Q: The target is an acyl-CoA thioester hydrolase: MEPGHEVPVAVGSTRSRVEWIDTDAAGIYHNSTVVRWVEAAEAELMRARGLSGYFPAAPRVRYEVDFLAPLFFGQEVVTTVTVVRVGRSSMRLEFEVRGEEHDGRPAYVAARGAYVTVHLDRSSADHGTGAAAAPWPADWLERLGVTGR

The starting binder is a nanobody: EVQLLESGGGLVQPGGSLRLSCAASGFTFSDYHMSWVRQAPGKGPEWVSGIIAYIGSTGYARSVEGRFTISRDNSKNTLYLQMNSLRAEDTAVYYCAKTNVIIEEDGDPYFDMRGQGTLVTVSS

Here is the predicted structure of the unmutated complex.
Amino acid sequence: MEPGHEVPVAVGSTRSRVEWIDTDAAGIYHNSTVVRWVEAAEAELMRARGLSGYFPAAPRVRYEVDFLAPLFFGQEVVTTVTVVRVGRSSMRLEFEVRGEEHDGRPAYVAARGAYVTVHLDRSSADHGTGAAAAPWPADWLERLGVTGR
Amino acid sequence: EVQLLESGGGLVQPGGSLRLSCAASGFTFSDYHMSWVRQAPGKGPEWVSGIIAYIGSTGYARSVEGRFTISRDNSKNTLYLQMNSLRAEDTAVYYCAKTNVIIEEDGDPYFDMRGQGTLVTVSS
């Protein structure tokens, strides 16, 4: 990034379709499907910003989801995730799951929320145990646009 | 060059309403989170409300929730704050702030308040 150029908000988006495996017996999506779509959009965000080591180093520690409306089998869905807050070793992301026009019903927001990830330093501990929270790598912060502006 | 120009402030009685505007230029407005921050006389900056880029979700300080409404119009590069049921403690200079990410440091978050702000005075 050139000196003085402002880095825009980090955002990721995916388009999905409500599959039968995503639904209950009535053809209405399981609420837990939201997490899968959100993390797919997060993956697109992190890929676009070049954070290739992010997911194995950044467990999810909190999810908050408002379920506003149902989604139905065969409905197209757009999921958008953006980075809102970055702490020393934590990151808050916010998301929106939007159902597209379906069976004469116009598009609507089906779910909205936020989640927090924490950076773990796996190099200093046993696999899966004793890993400590660590500052995000400086190059990751730059790629996400964290400049103190 | 980034410019933020706040307007719409004034003198109003308790219980009154005002609508603040922030005209933005010099950046791609739709690509940034936007916030309102206020500073009362003799106090530090206080975050009032924010609106998230792309998804448009909004947040409010507890002191203003239910009374204030943040909105944005990306086609006009303008941020708004509708303030209803105003109280004396809402008296402050109100600034809009642009951010690509809120940086969480020890202590209060950083706000990039580039404009002169707009004064809101609520008095009986």
């Amino acid at each position: 990034m050139e000196p003085g150029h402002e880095v825009p908000v980090a955002v990721g988006s995916t388009r999905s379709r409500v599959e039968w495996i995503d639904t209950d017996a009535a053809g209405i999506y399981h609420n837990s499907t939201v997490v899968r779509w959100v993390e797919a959009a997060e993956a697109e965000l992190m890929r676009a910003r070049g954070l290739s080591g992010y997911f194995p180093a950044a467990p999810r520690v909190r999810y908050e989801v408002d379920f506003l409306a149902p989604l139905f089998f065969g409905q197209e869905v757009v999921t958008t995730v953006t980075v809102v807050r970055v702490g020393r070793s934590s990151m808050r992301l916010e998301f929106e799951v939007r159902g597209e026009e379906h069976d004469g019903r116009p598009a609507y927001v089906a779910a909205r929320g936020a989640y927090v990830t924490v950076h773990l330093d796996r190099s200093s501990a046993d696999h899966g145990t004793g890993a400590a929270a660590a500052p995000w790598p400086a190059d990751w912060l730059e790629r996400l646009g964290v400049t103190g502006r | 060059e980034v410019q933020l120009l706040e307007s719409g402030g004034g003198l109003v009685q308790p219980g009154g309403s005002l609508r603040l505007s922030c005209a933005a230029s010099g950046f791609t407005f739709s690509d940034y989170h936007m916030s309102w921050v206020r500073q009362a006389p003799g106090k530090g900056p206080e975050w009032v409300s924010g609106i998230i880029a792309y998804i448009g979700s909004t947040g409010y300080a507890r002191s203003v929730e239910g009374r204030f409404t943040i909105s944005r119009d990306n086609s006009k590069n303008t941020l708004y704050l509708q303030m209803n049921s105003l109280r004396a403690e809402d008296t402050a200079v109100y600034y809009c702030a642009k951010t690509n990410v809120i940086i969480e440091e020890d202590g209060d978050p950083y706000f990039d308040m580039r404009g002169q702000g707009t004064l809101v005075t609520v008095s009986s």

Where do they meet?

A: Mainly along target residues Glu6 to Val11, Thr80 to Arg88, Glu94 to Glu96, and Leu144 to Val146. Numbering is sequential along each chain, not by an antibody scheme. All structures and outcomes here are predictions, untested by experiment.

Q: In the binder's CDR3, Ile103 rests on target Val146. Is phenylalanine in place of Ile103 better, worse or the same?

A: Predicted binding is about the same, so the start remains the incumbent, the best design so far. The ring also reaches target Val86, to no evident benefit.

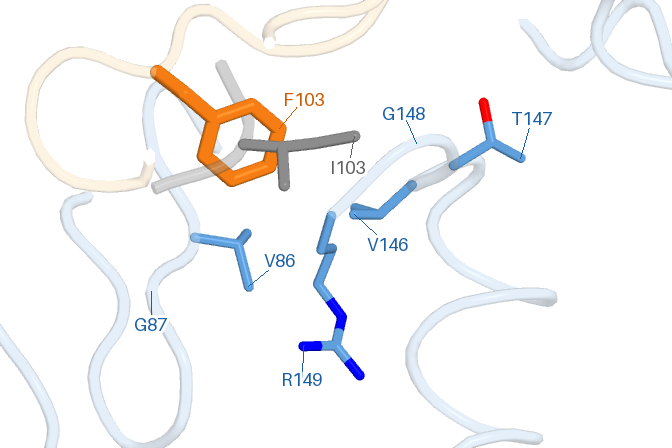
Phenylalanine in place of Ile103, with the old side chain gray, the new one orange, and target residues, including Val86 and Val146, blue. These views use one predicted model apiece and draw its polar contacts as dashes; the text goes by what most predictions agree on, which may be fewer bonds.

Q: Ala53 in CDR2 sits against target Val9. What does threonine in place of Ala53 do?

A: It greatly impairs predicted binding. No reliable pose emerges; a branched side chain may be too bulky here.

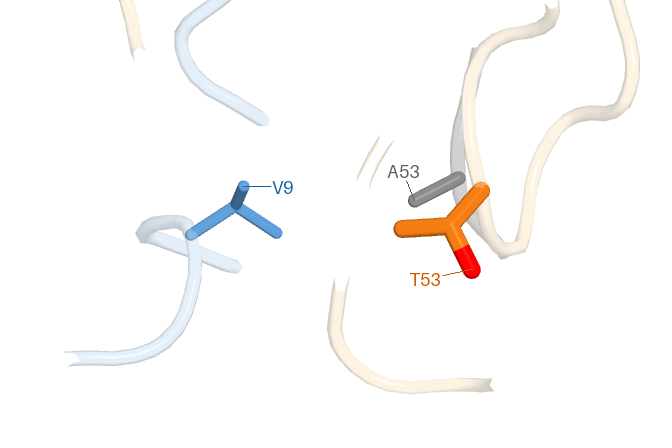
Threonine in place of Ala53, beside target Val9.

Q: Binder Ile52 touches target Val84. Does threonine in place of Ile52 gain or lose affinity?

A: It gains predicted affinity, and this candidate becomes the incumbent. Threonine keeps the Val84 contact and hydrogen-bonds to target Glu94, suggesting that a hydroxyl suits the neighbouring carboxylate better than hydrocarbon does.

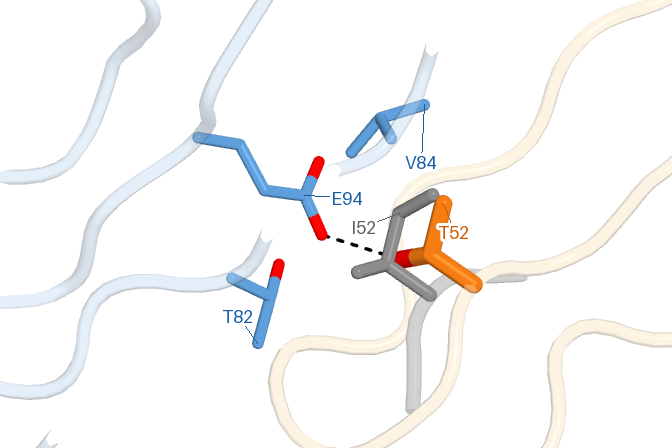
Threonine in place of Ile52, with target Thr82, Val84 and Glu94.

Q: Thr99 in CDR3 only grazes target Val9. Would serine in place of Thr99 destabilise the complex?

A: No, the complex is predicted to be stabilised, and the substitution is carried forward. Serine likewise only grazes Val9, so the contacts don't explain the gain.

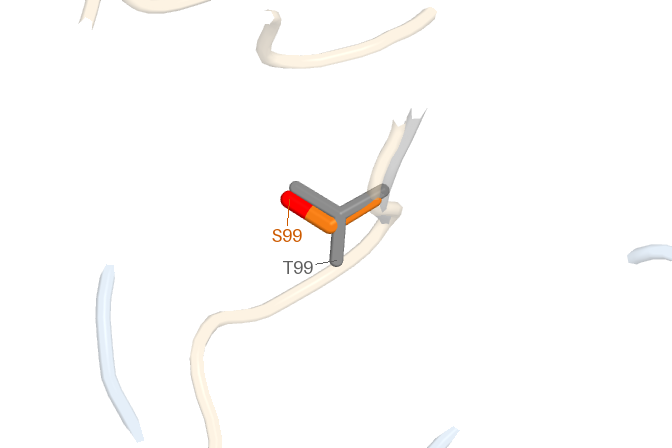
Serine in place of Thr99, with no target residue close enough to draw.

Q: Asn100 in CDR3 hydrogen-bonds to the target backbone at Val7 and Gly145. How would binding shift with leucine in place of Asn100?

A: It is expected to weaken. Leucine lies against target Val7, Pro8, Val9 and Gly145, but that packing apparently cannot replace the amide's hydrogen bonds.

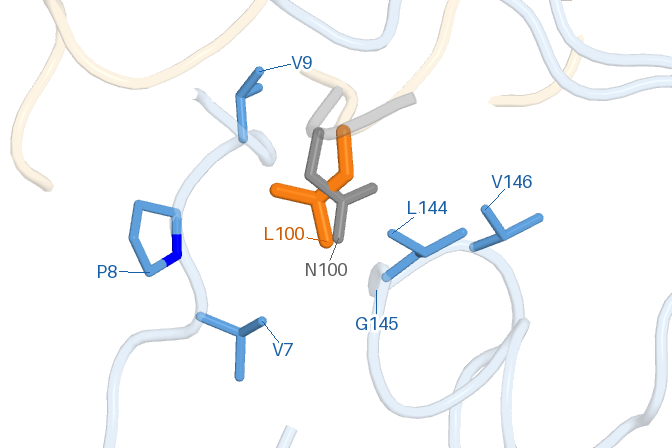
Leucine in place of Asn100, near target Val7, Pro8, Val9 and Gly145.

Q: Binder Val101 nestles against target Arg85, Val86 and Val146. How does glutamate in place of Val101 compare with the incumbent?

A: It is predicted to be far worse, with no dependable pose. Burying a charge beside those valines is probably costly, even with an arginine nearby.

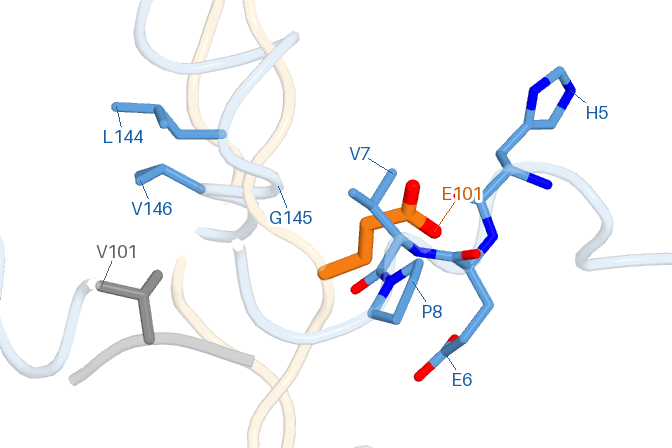
Glutamate in place of Val101, laid onto the incumbent's pose, near target Glu6, Val7, Gly145 and Val146.

Q: His33 in CDR1 contacts target Val9 and Val84 and hydrogen-bonds to the Val83 backbone. What does tyrosine in place of His33 do?

A: It severely impairs modelled binding and leaves the pose uncertain. The longer side chain probably cannot fit while preserving that bond.

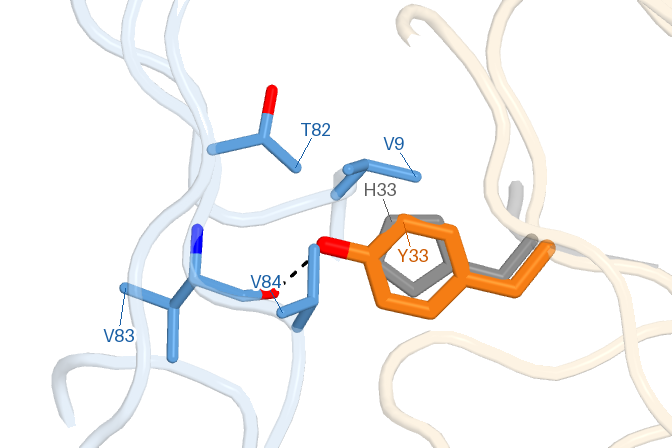
Tyrosine in place of His33, with target Val9, Val83 and Val84.

Q: Binder Thr52 touches target Val84 and bonds to Glu94. Does tryptophan in place of Thr52 gain or lose affinity?

A: It loses a great deal of predicted affinity and finds no convincing pose. The indole likely crowds the site, besides removing the hydroxyl.

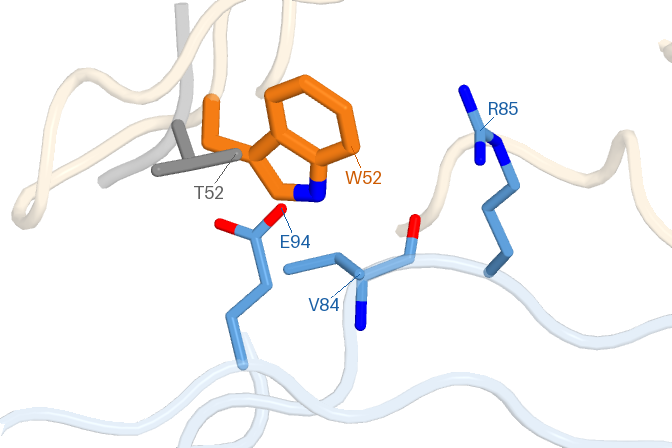
Tryptophan in place of Thr52, with target Val84, Arg85 and Glu94.

Q: Ile102 in CDR3 pairs its backbone with target Val84 and Val86 and leans on Arg85. Would aspartate in place of Ile102 destabilise the complex?

A: Yes, greatly, in the prediction, and the pose is unresolved. Aspartate favors strand geometry much less than isoleucine, which may undermine the pairing.

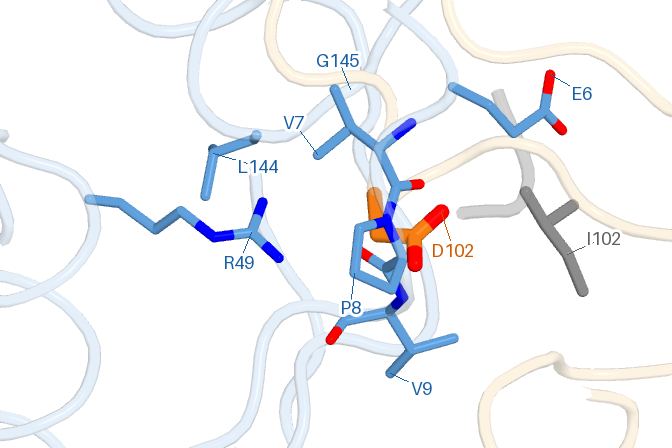
Aspartate in place of Ile102, laid onto the incumbent's pose, near target Val7, Pro8, Val9 and Gly145.

Q: Ser57 in CDR2 hydrogen-bonds to target Glu94. How would binding shift with tyrosine in place of Ser57?

A: Predicted binding weakens. The ring touches target Glu94 and Arg112, but the hydrogen bond disappears, probably because the hydroxyl now sits too far out.

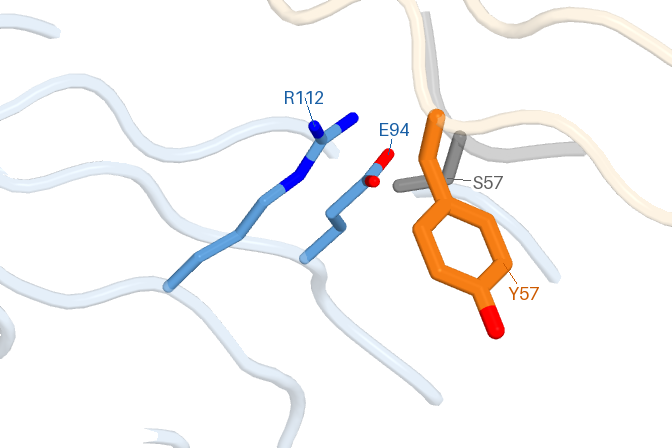
Tyrosine in place of Ser57, with target Glu94 and Arg112.

Q: Binder Thr52 still engages target Val84 and Glu94. Is returning to isoleucine in place of Thr52 better, worse or the same?

A: Worse, by prediction. Isoleucine keeps only the Val84 contact, supporting the idea that the bond to Glu94 matters.

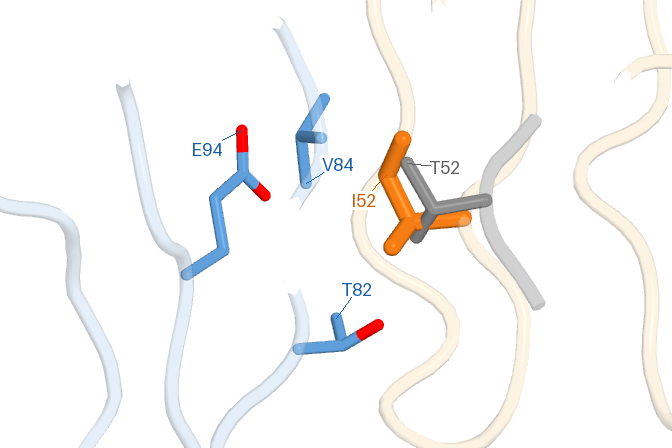
Isoleucine in place of Thr52, with target Thr82, Val84 and Glu94.

Q: What does arginine in place of Asn100 do, given asparagine's bonds to the target backbone at Val7 and Gly145?

A: It impairs computed binding. Arginine touches target Val7 and Pro8 and still bonds to Gly145. Like leucine, it lacks the Val7 hydrogen bond, a plausible common cause.

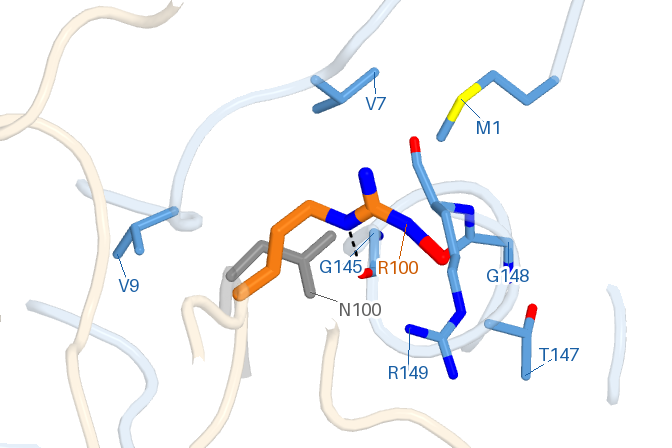
Arginine in place of Asn100, near target Val7, Val9 and Gly145.

Q: Tyr32 in CDR1 lies across target Glu6, Val7 and Pro8. Does valine in place of Tyr32 gain or lose affinity?

A: It loses predicted affinity. Valine merely brushes target Val9 and seems too short to cover the loop as the ring does.

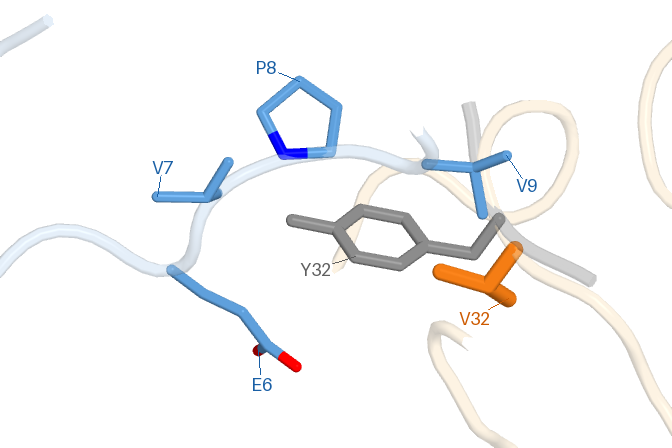
Valine in place of Tyr32, with target Glu6 to Val9.

Q: Tyr54 in CDR2 covers target Val9, Val11 and Thr82. Would methionine in place of Tyr54 destabilise the complex?

A: Yes, a large destabilisation is predicted, without a trustworthy pose. A flexible chain may be a poor replacement for a broad, rigid ring on this patch.

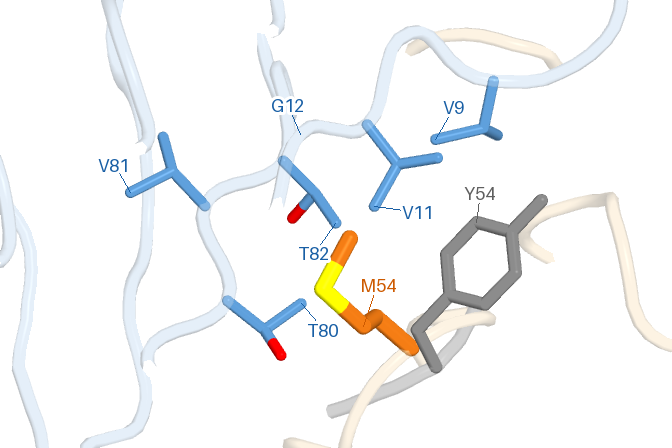
Methionine in place of Tyr54, laid onto the incumbent's pose, near target Val9, Val11 and Thr82.

Q: Binder Ile55 rests on the target strand from Glu94 to Glu96. How would binding shift with proline in place of Ile55?

A: It is expected to weaken sharply, and the binder cannot be placed reliably. Proline may distort CDR2 while giving up isoleucine's reach.

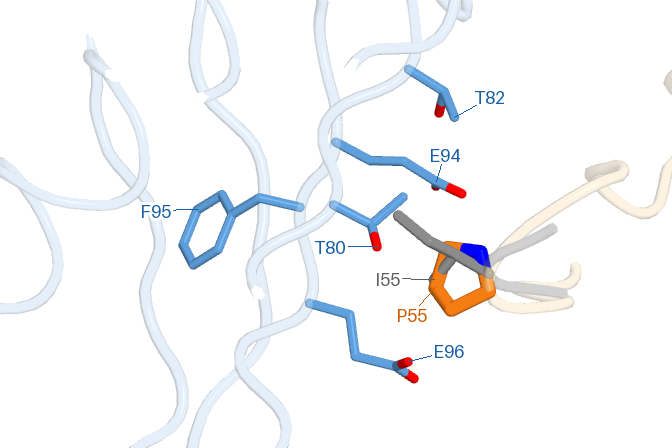
Proline in place of Ile55, laid onto the incumbent's pose, near target Glu94, Phe95 and Glu96.

Q: Pro109 in CDR3 makes no lasting contact with the target. Is leucine in place of Pro109 better, worse or the same?

A: Far better in predicted binding, making this candidate the incumbent. Leucine only skims target Arg85, so direct contact explains little. Binder Asp112 no longer lies close to the like-charged target Glu6; perhaps removing proline lets the loop rearrange and eases that repulsion.

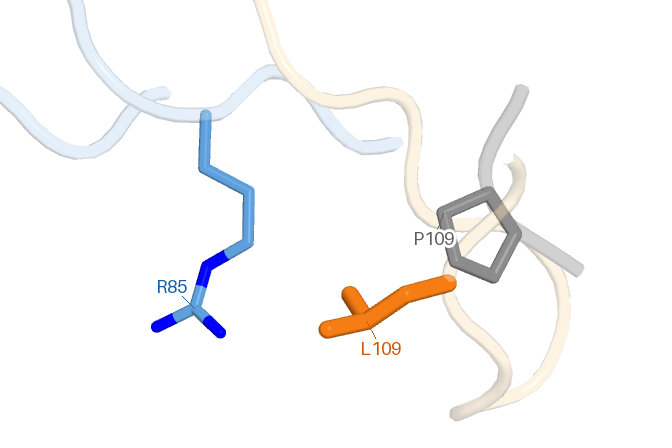
Leucine in place of Pro109, with target Arg85.

Q: Back at binder Ala53, against target Val9, what does proline in place of Ala53 do?

A: It badly impairs predicted binding, with no clear pose. Taken with threonine, this suggests a tight spot that tolerates little extra bulk, and proline may also strain the backbone.

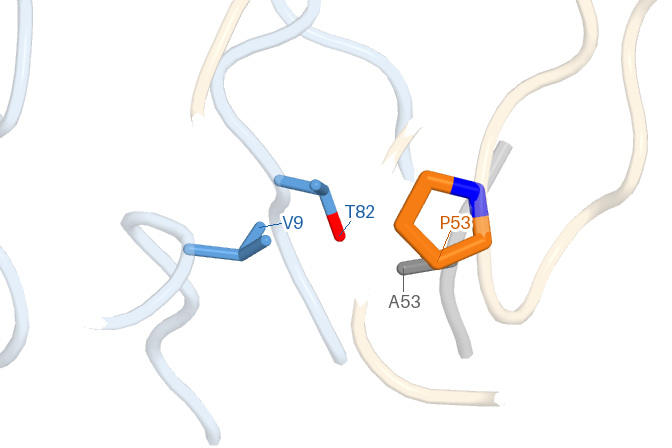
Proline in place of Ala53, with target Val9 and Thr82.

Q: Glu105 in CDR3 hardly reaches target Arg149. Does aspartate in place of Glu105 gain or lose affinity?

A: Neither; predicted affinity is roughly conserved, and the incumbent stays. Aspartate forms a salt bridge with target Arg88, whose benefit may be offset by the cost of shedding water.

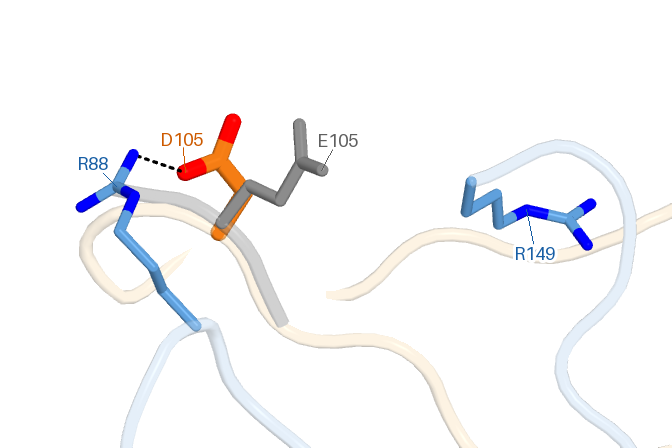
Aspartate in place of Glu105, with target Arg88 and Arg149.

Q: Which candidate is best overall?

A: The one with threonine in place of Ile52, serine in place of Thr99 and leucine in place of Pro109. It has a confidently modelled interface and far better predicted binding than the start.

Its sequence is: EVQLLESGGGLVQPGGSLRLSCAASGFTFSDYHMSWVRQAPGKGPEWVSGITAYIGSTGYARSVEGRFTISRDNSKNTLYLQMNSLRAEDTAVYYCAKSNVIIEEDGDLYFDMRGQGTLVTVSS

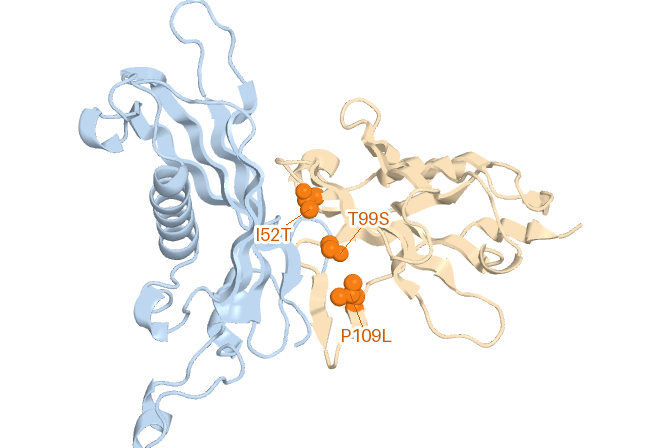
The final complex, with the target pale blue, the binder pale orange, and binder side chains Thr52, Ser99 and Leu109 as orange spheres.

Q: What does this target want from a binder?

A: The predictions favor a CDR3 that pairs backbone to backbone with target Val84 and Val86, carrying nonpolar, branched Val101 and Ile102. They favor binder His33 and Asn100 for hydrogen bonds to the target backbone, and the small hydroxyl side chains of Thr52 and Ser57 facing target Glu94. The binder's Tyr32 and Tyr54 rings, compact Ala53 and hydrophobic Ile55 supply packing. Its Ser99 and Leu109 are preferred despite scant contact.

They disfavor added bulk at binder positions 33, 52, 53 and 57, acidic residues at 101 and 102, proline at 53 and 55, and loss of the tyrosine rings or the Asn100 amide. Binder positions 103 and 105 tolerate the conservative substitutions tried, but the added contacts bring no clear predicted gain.